The starting design is a 76-residue minibinder in which a pair of helices lies against bacterial ribosomal RNA large subunit methyltransferase H. The structures described here, and every binding outcome, are computed predictions and not measurements.

Target sequence: MTINVVTIAKPEKDCYTQLCDHFAKMSKRFATVETNDLFSAKVTRAQESGRDAARKMYEELFRPWMGRGFTIALDPAGKEMDSEAFAKLIADKADVTFLIGGAFGHSREFLNRCDKVVSLSTMTMSHKIAKVVLFEQIYRALAINHHHPYHK

Starting design: GLKAKKKKLAKLKKIIKKYEKEVKGIYKKLKKKGLSDKERAKLKAELEKTEDEADVVLAASSKLNKTIRKIEVDAQ

The two are predicted to dock like this:
């Protein structure tokens, strides 16, 4: 099983990436969890041009990833679910690809092309915190699916 | 080694910041009133060339960053 976490973000190395990498390492016994940070100088310009231009540029960067297994977009408009439902969502799949947009999120058209749209919370979180939460929830879901006692 | 990779990454990040300033400068010129169609086309071509050059460095930086992160996680 391979889980790809694909993000519109400049490559960084900070406390948030350390936490994400920690959970990816813990997940290794169950699945390969990989992070892929996508960025282009055109993203900066598109974001200065506005929300629609930014979202279109994110879609261009995501294009090579849209054929890689079951696609899950993270978006505030997505479905909220508990840990057991999230574990079922990713169960029995060879490849899963999570798509995290830039500051302007995803267009409705892009969300409609994904297999699922998930919301991590009704609360607003920074993109870096949301990514850490996602990696922890992936590990928790894998633990549930493999009967590891991490989840109570 | 890891120290050499970190030095290379820091150098690439400085180059990326230089490109970011160049791109922003060109975009600001494109927003000026009174540009001819010829001047606008020239600036757009310069912008795209500069962005393409920046993306080569960004790709190298992204790959190196991922390599460094993997080495550090595996050492824990």
């Amino acid at each position: 099983m391979t889980i790809n976490v694909v993000t519109i973000a400049k490559p960084e190395k900070d406390c948030y990436t350390q936490l994400c990498d920690h959970f990816a390492k813990m997940s290794k016994r169950f699945a390969t969890v990989e992070t892929n940070d996508l960025f282009s100088a055109k993203v900066t310009r598109a974001q200065e041009s506005g929300r629609d231009a930014a979202r279109k540029m994110y879609e261009e960067l995501f294009r090579p990833w849209m054929g890689r297994g079951f696609t899950i977009a993270l978006d505030p408009a997505g479905k909220e679910m508990d840990s057991e439902a999230f574990a079922k969502l990713i169960a029995d799949k060879a490849d899963v690809t999570f798509l995290i947009g830039g500051a302007f999120g995803h267009s409705r058209e892009f969300l409609n092309r994904c297999d699922k749209v998930v919301s991590l919370s009704t609360m607003t979180m920074s993109h870096k915190i949301a990514k850490v939460v996602l990696f922890e929830q992936i590990y928790r879901a894998l633990a549930i699916n493999h009967h590891h006692p991490y989840h109570k | 080694g890891l120290k050499a990779k970190k030095k290379k990454l820091a150098k690439l990040k400085k180059i990326i910041k230089k490109y970011e300033k160049e791109v922003k400068g060109i975009y600001k010129k494109l927003k000026k009133k009174g540009l001819s169609d010829k001047e606008r086309a020239k600036l757009k071509a310069e912008l795209e060339k500069t962005e393409d050059e920046a993306d080569v460095v960004l790709a190298a930086s992204s790959k190196l960053n991922k390599t460094i992160r993997k080495i550090e996680v595996d050492a824990q």

The binder's second helix makes most of the contacts. It runs from the target helix bearing A41, K42 and R45, past the loop residues F39 and S40, across the K10 to K13 loop, and on to the helix bearing D21 and K25. The binder's first helix reaches the target's K10, R45 and S49. Each round alters the best design so far and is judged against it.

The first round makes Y27R in the first helix, where the tyrosine rests against the target's R45 and hydrogen bonds to S49. Relative to the starting design, Y27R is likely to be detrimental to binding. The arginine touches the target's T44, R45 and E48 and forms a salt bridge with E48, but the bond to S49 goes, as does the packing of the binder's I68 and R69 on the target's K13. An aromatic ring probably suits the positively charged R45 better than another cation does.

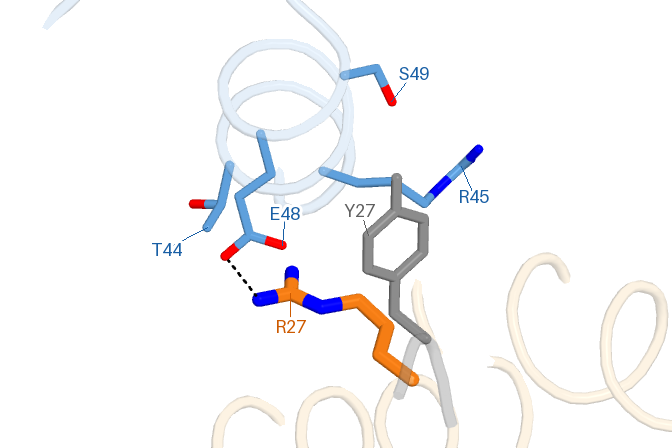
Y27R beside the target's T44, R45, E48 and S49, with the old side chain gray, the new one orange and target residues blue. These views use one predicted model apiece and draw its polar contacts as dashes; a bond that most other predictions lack is treated as absent in the text.

V73A falls near the end of the second helix, where valine lies against the target's D21 and K25 and its backbone hydrogen bonds to K25. With alanine swapped in, the binder is predicted to bind about as well as before. The packing disappears while the backbone bond survives, suggesting that this side chain contributes little. Valine stays.

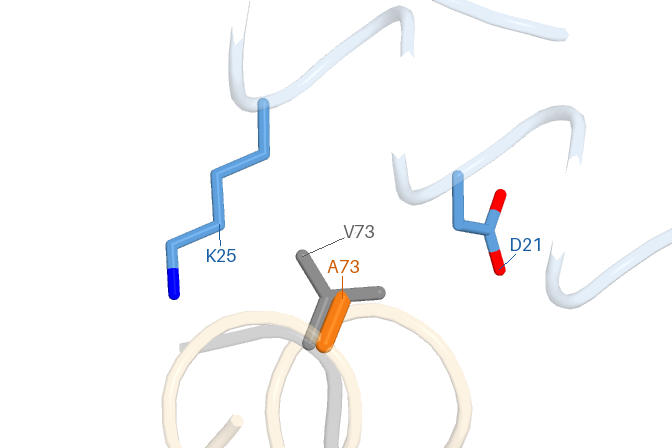
V73A with the target's D21 and K25.

The next substitution is D55L, midway along the second helix. The aspartate sits against the target's S40 and hydrogen bonds both to it and to the backbone of A41. With D55L, the modelled complex seems far more loosely bound, and no reliable placement of the binder emerges. Leucine is similar in size but cannot accept hydrogen bonds, so it would presumably cover these polar groups without satisfying them.

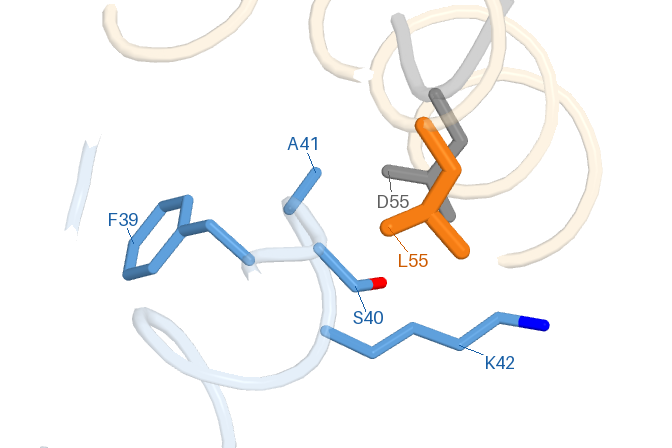
D55L laid onto the earlier design's pose, with the target's F39, S40, A41 and K42.

A turn away, E51Q replaces a glutamate that packs against the target's A41 and K42 and forms a salt bridge with R45. The expected effect on affinity is severely detrimental, and the binder's position becomes uncertain. Glutamine keeps the shape of glutamate without its charge, which points to a role for the negative charge beside these basic residues.

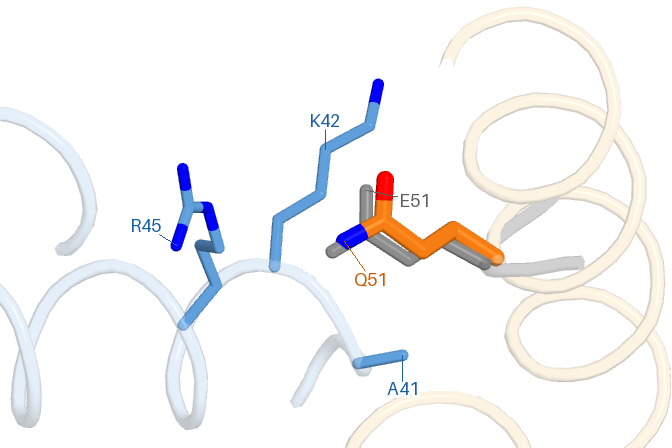
E51Q with the target's A41, K42 and R45.

The following round combines E20D and R69Y. The binder's E20 pairs with the target's K10, while R69 lies along the target's K13, T17 and D21 and makes salt bridges to its D21 and D37. The predicted hold on the target loosens greatly, leaving no dependable pose. Aspartate may be too short to reach the lysine, and tyrosine cannot replace arginine's charge, but the round does not separate these effects.

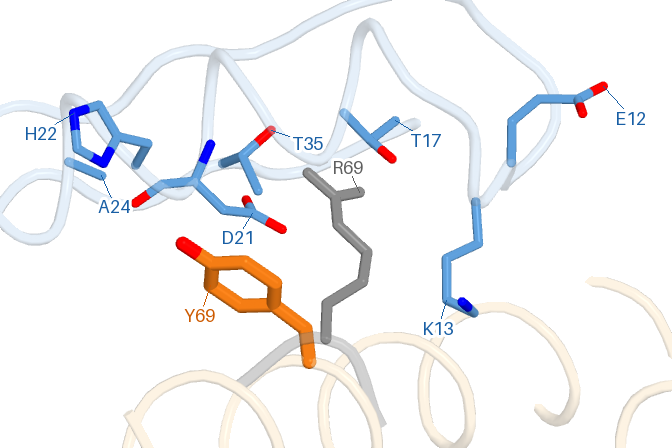
R69Y laid onto the earlier design's pose, with the target's E12, K13, T17, D21, H22, A24 and T35.

L9W changes a first-helix leucine that has no consistent contact with the target. The predicted effect on binding is positive. Tryptophan reaches the target's E12 and K13, although the binder's K66 loses its bond to the backbone of the target's T35. The large ring probably spans a gap that leucine leaves open. L9W is carried forward.

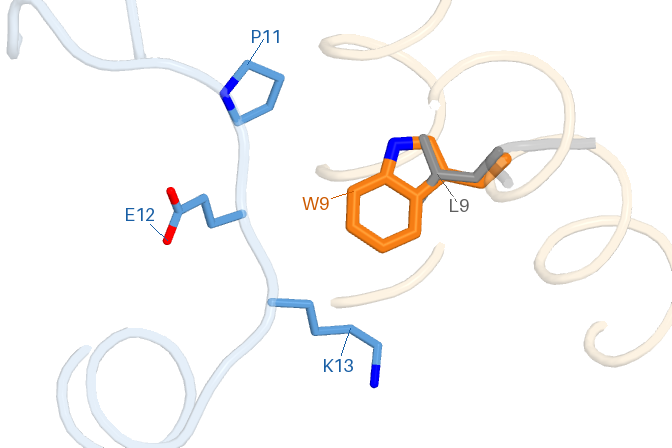
L9W with the target's P11, E12 and K13.

D55E lengthens the binder aspartate that bonds to the target's S40 and A41. Relative to the best design so far, it is likely to be highly detrimental to binding, and the binder cannot be placed with confidence. Since the charge is retained, geometry seems to matter here: an extra methylene would carry the carboxylate past its partners.

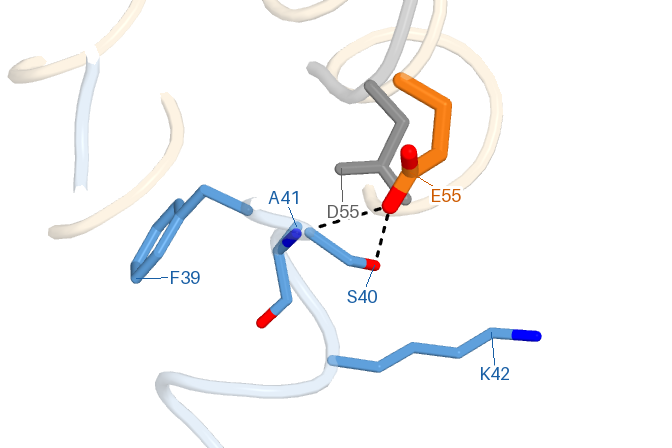
D55E with the target's F39, S40, A41 and K42.

D37K and N65V arrive together in the second helix. The binder's D37 has no regular target contact, whereas N65 touches the target's P11 and hydrogen bonds to the backbone of E12. With both swapped in, the design ends up a stronger predicted binder. The new lysine also stays off the target. Valine gives up the hydrogen bond but still packs on P11, and the binder's K66 regains its bond to the target's T35. A nonpolar partner for the proline ring is a plausible explanation, though neither substitution can be credited alone. Both are kept.

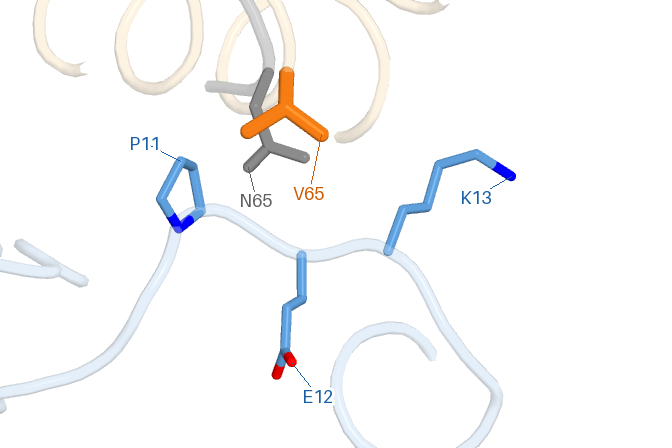
N65V with the target's P11, E12 and K13.

E51L puts leucine in place of the binder glutamate that meets the target's A41, K42 and R45. The modelled complex seems more loosely bound. Leucine still packs on A41 and K42, but the salt bridge is gone and the binder's L47 no longer touches R45. New contacts from the binder's L58 to the target's A41, and from K66 to the target's E34, apparently do not compensate. Both neutral replacements thus suggest that the charge matters, with leucine's packing perhaps explaining why it costs less than glutamine.

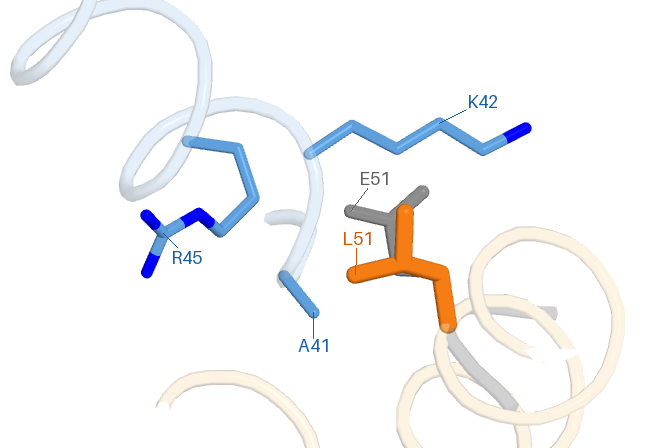
E51L with the target's A41, K42 and R45.

I68H alters a second-helix isoleucine that leans on the target's K13. The expected effect on affinity is strongly detrimental. Histidine keeps the packing and even adds a hydrogen bond to K13, but contacts shift nearby: the binder's E72 approaches the like-charged D21 of the target, and its K66 loses the bond to T35. This end of the helix may be seated differently, though the contacts do not fully explain so large a loss.

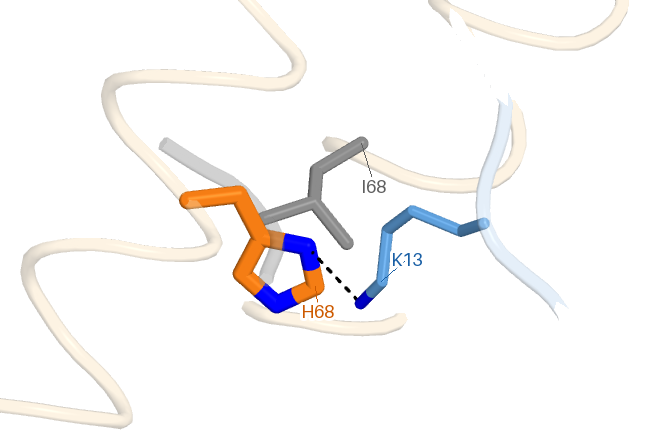
I68H with the target's K13.

D55S offers a small hydroxyl side chain where the binder's aspartate bonds to the target's S40 and A41. The predicted hold loosens sharply, with no trustworthy pose. Serine can hydrogen bond, but it is shorter and uncharged, and probably cannot engage both partners as the carboxylate does.

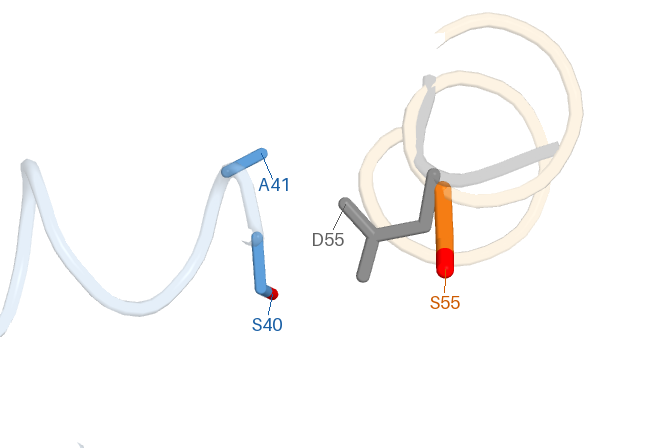
D55S laid onto the earlier design's pose, with the target's S40 and A41.

L58Y enlarges a second-helix leucine that now rests on the target's F39 and S40. The computed effect on binding is roughly neutral. Tyrosine keeps the contact with F39 and trades S40 for A41, so there seems to be room for a ring but no clear benefit from it. Leucine is retained.

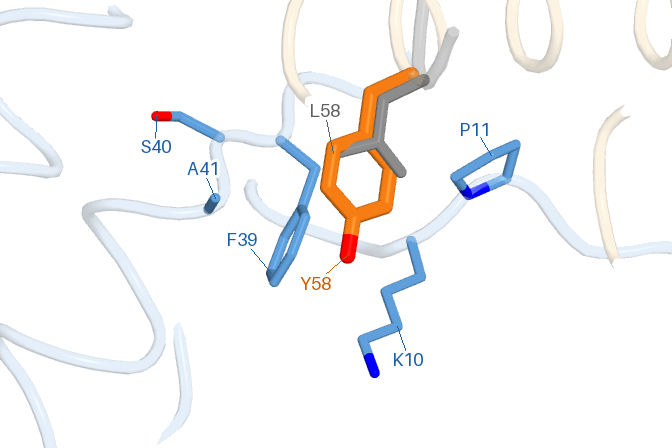
L58Y with the target's K10, P11, F39, S40 and A41.

D55T places a branched hydroxyl side chain at the binder position facing the target's S40 and A41. It is likely to be very detrimental to binding relative to the best design so far, and again no convincing arrangement is found. Taken with leucine, glutamate and serine, threonine suggests that this site needs both the carboxylate and the exact reach of aspartate.

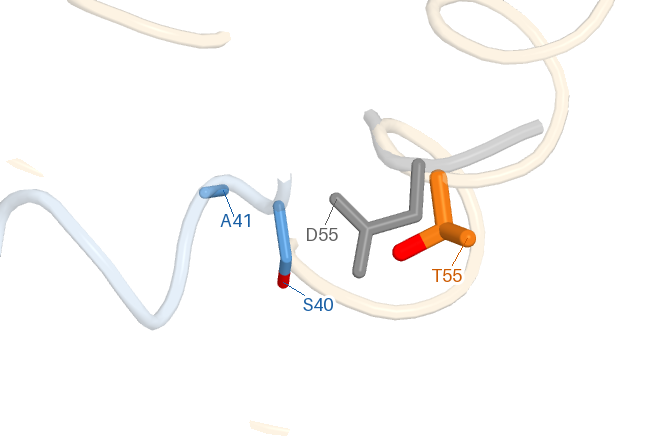
D55T laid onto the earlier design's pose, with the target's S40 and A41.

V65A and I68K change neighbouring binder residues that pack on the target's P11 and K13, respectively. With these swapped in, the design is predicted to be a much weaker binder, without a well-defined pose. Alanine offers the proline less surface, and lysine would put a positive charge beside K13. Either or both could be responsible.

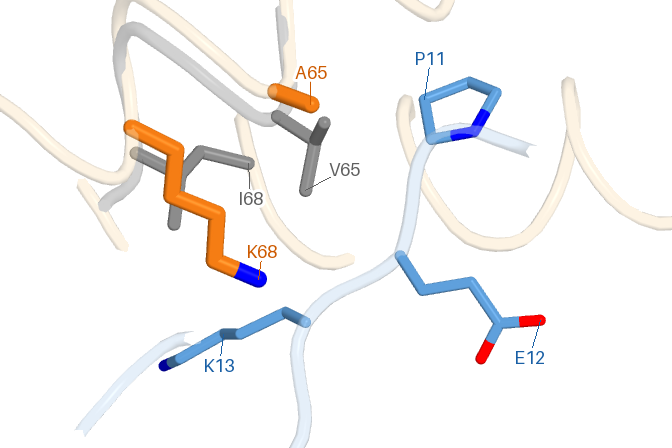
V65A and I68K with the target's P11, E12 and K13.

S61A removes the hydroxyl from a second-helix serine that only grazes the target's P11. The modelled complex seems more tightly bound. Alanine packs on P11, and the binder's W9 now does too, while leaving K13. Along the first helix, E20 gains packing on the target's K10, and K24 on its T44. A nonpolar, helix-favoring residue may let the binder settle more snugly around the proline. S61A joins the best design so far.

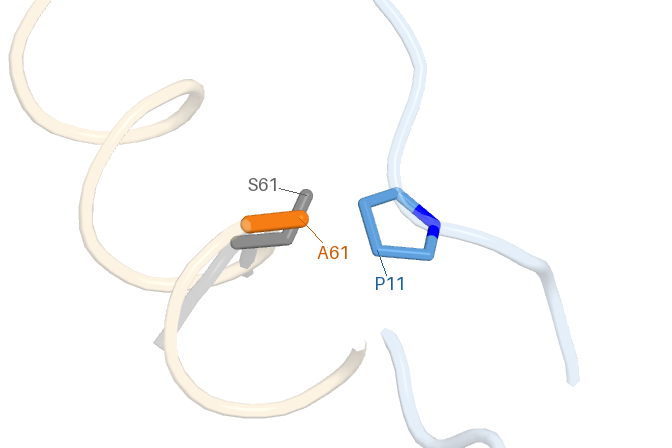
S61A with the target's P11.

V65S replaces the binder valine that at this stage touches the target's P11 and K13. The expected effect on affinity is detrimental. Serine hydrogen bonds to the backbone of the target's E12, as the original asparagine did, but loses the valine's packing. The binder's R69 also loses its own bond to that backbone, although W9 returns to K13. As the earlier changes here hinted, nonpolar contact with P11 appears to be worth more than the hydrogen bond.

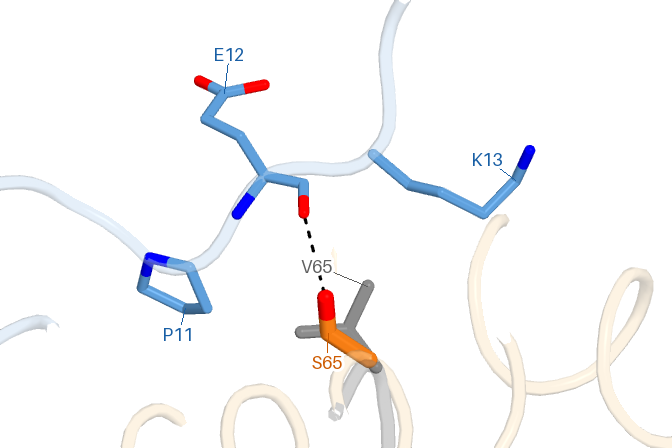
V65S with the target's P11, E12 and K13.

E20S shortens the first-helix glutamate that lies against the target's K10 and forms a salt bridge with it. The predicted hold on the target loosens drastically, and the pose cannot be assigned with confidence. Serine has neither the charge nor the length to pair with the lysine. A need for both would also fit the earlier round containing E20D.

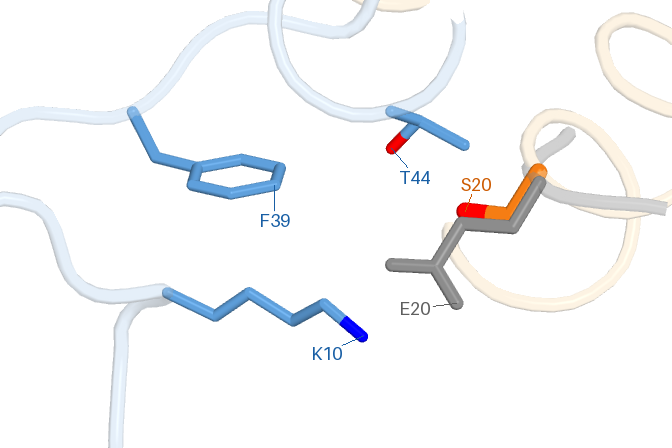
E20S laid onto the earlier design's pose, with the target's K10, F39 and T44.

The best design overall carries L9W, D37K, S61A and N65V. It is predicted to bind far better than the starting design, and its interface is modelled with confidence.

Final design: GLKAKKKKWAKLKKIIKKYEKEVKGIYKKLKKKGLSKKERAKLKAELEKTEDEADVVLAAASKLVKTIRKIEVDAQ

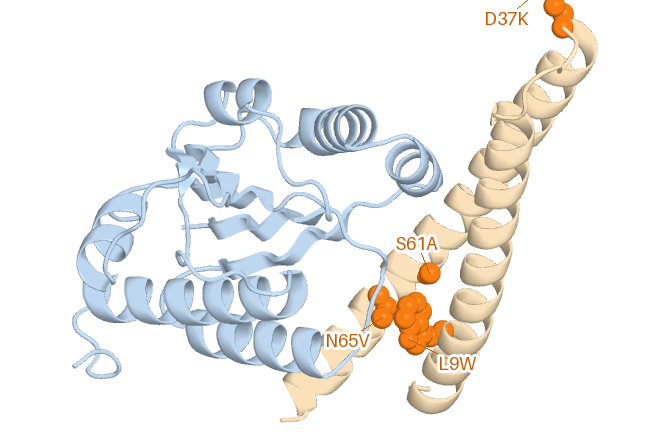
The final complex, with the target pale blue, the binder pale orange and the side chains that differ from the start as orange spheres.

Against this target, the predictions favor well-placed acidic side chains flanking a nonpolar patch. The binder needs aspartate at position 55 for the target's S40 and the backbone of A41, glutamate at 51 for R45, and glutamate at 20 for K10. Around the target's P11 and its loop, the favored binder residues are a large aromatic at 9, alanine at 61 and valine at 65, with isoleucine at 68 against K13. The binder's Y27 is preferred to arginine beside the target's R45 and S49, and its R69 is worth keeping for the target's D21 and D37, although it was never changed alone. There is more freedom at binder position 58, which accepts tyrosine, and at 73, which accepts alanine. The predictions argue against neutralizing the key acids, altering the reach of D55, or exchanging nonpolar packing on the target's P11 and K13 for polar side chains, even when these make a new hydrogen bond.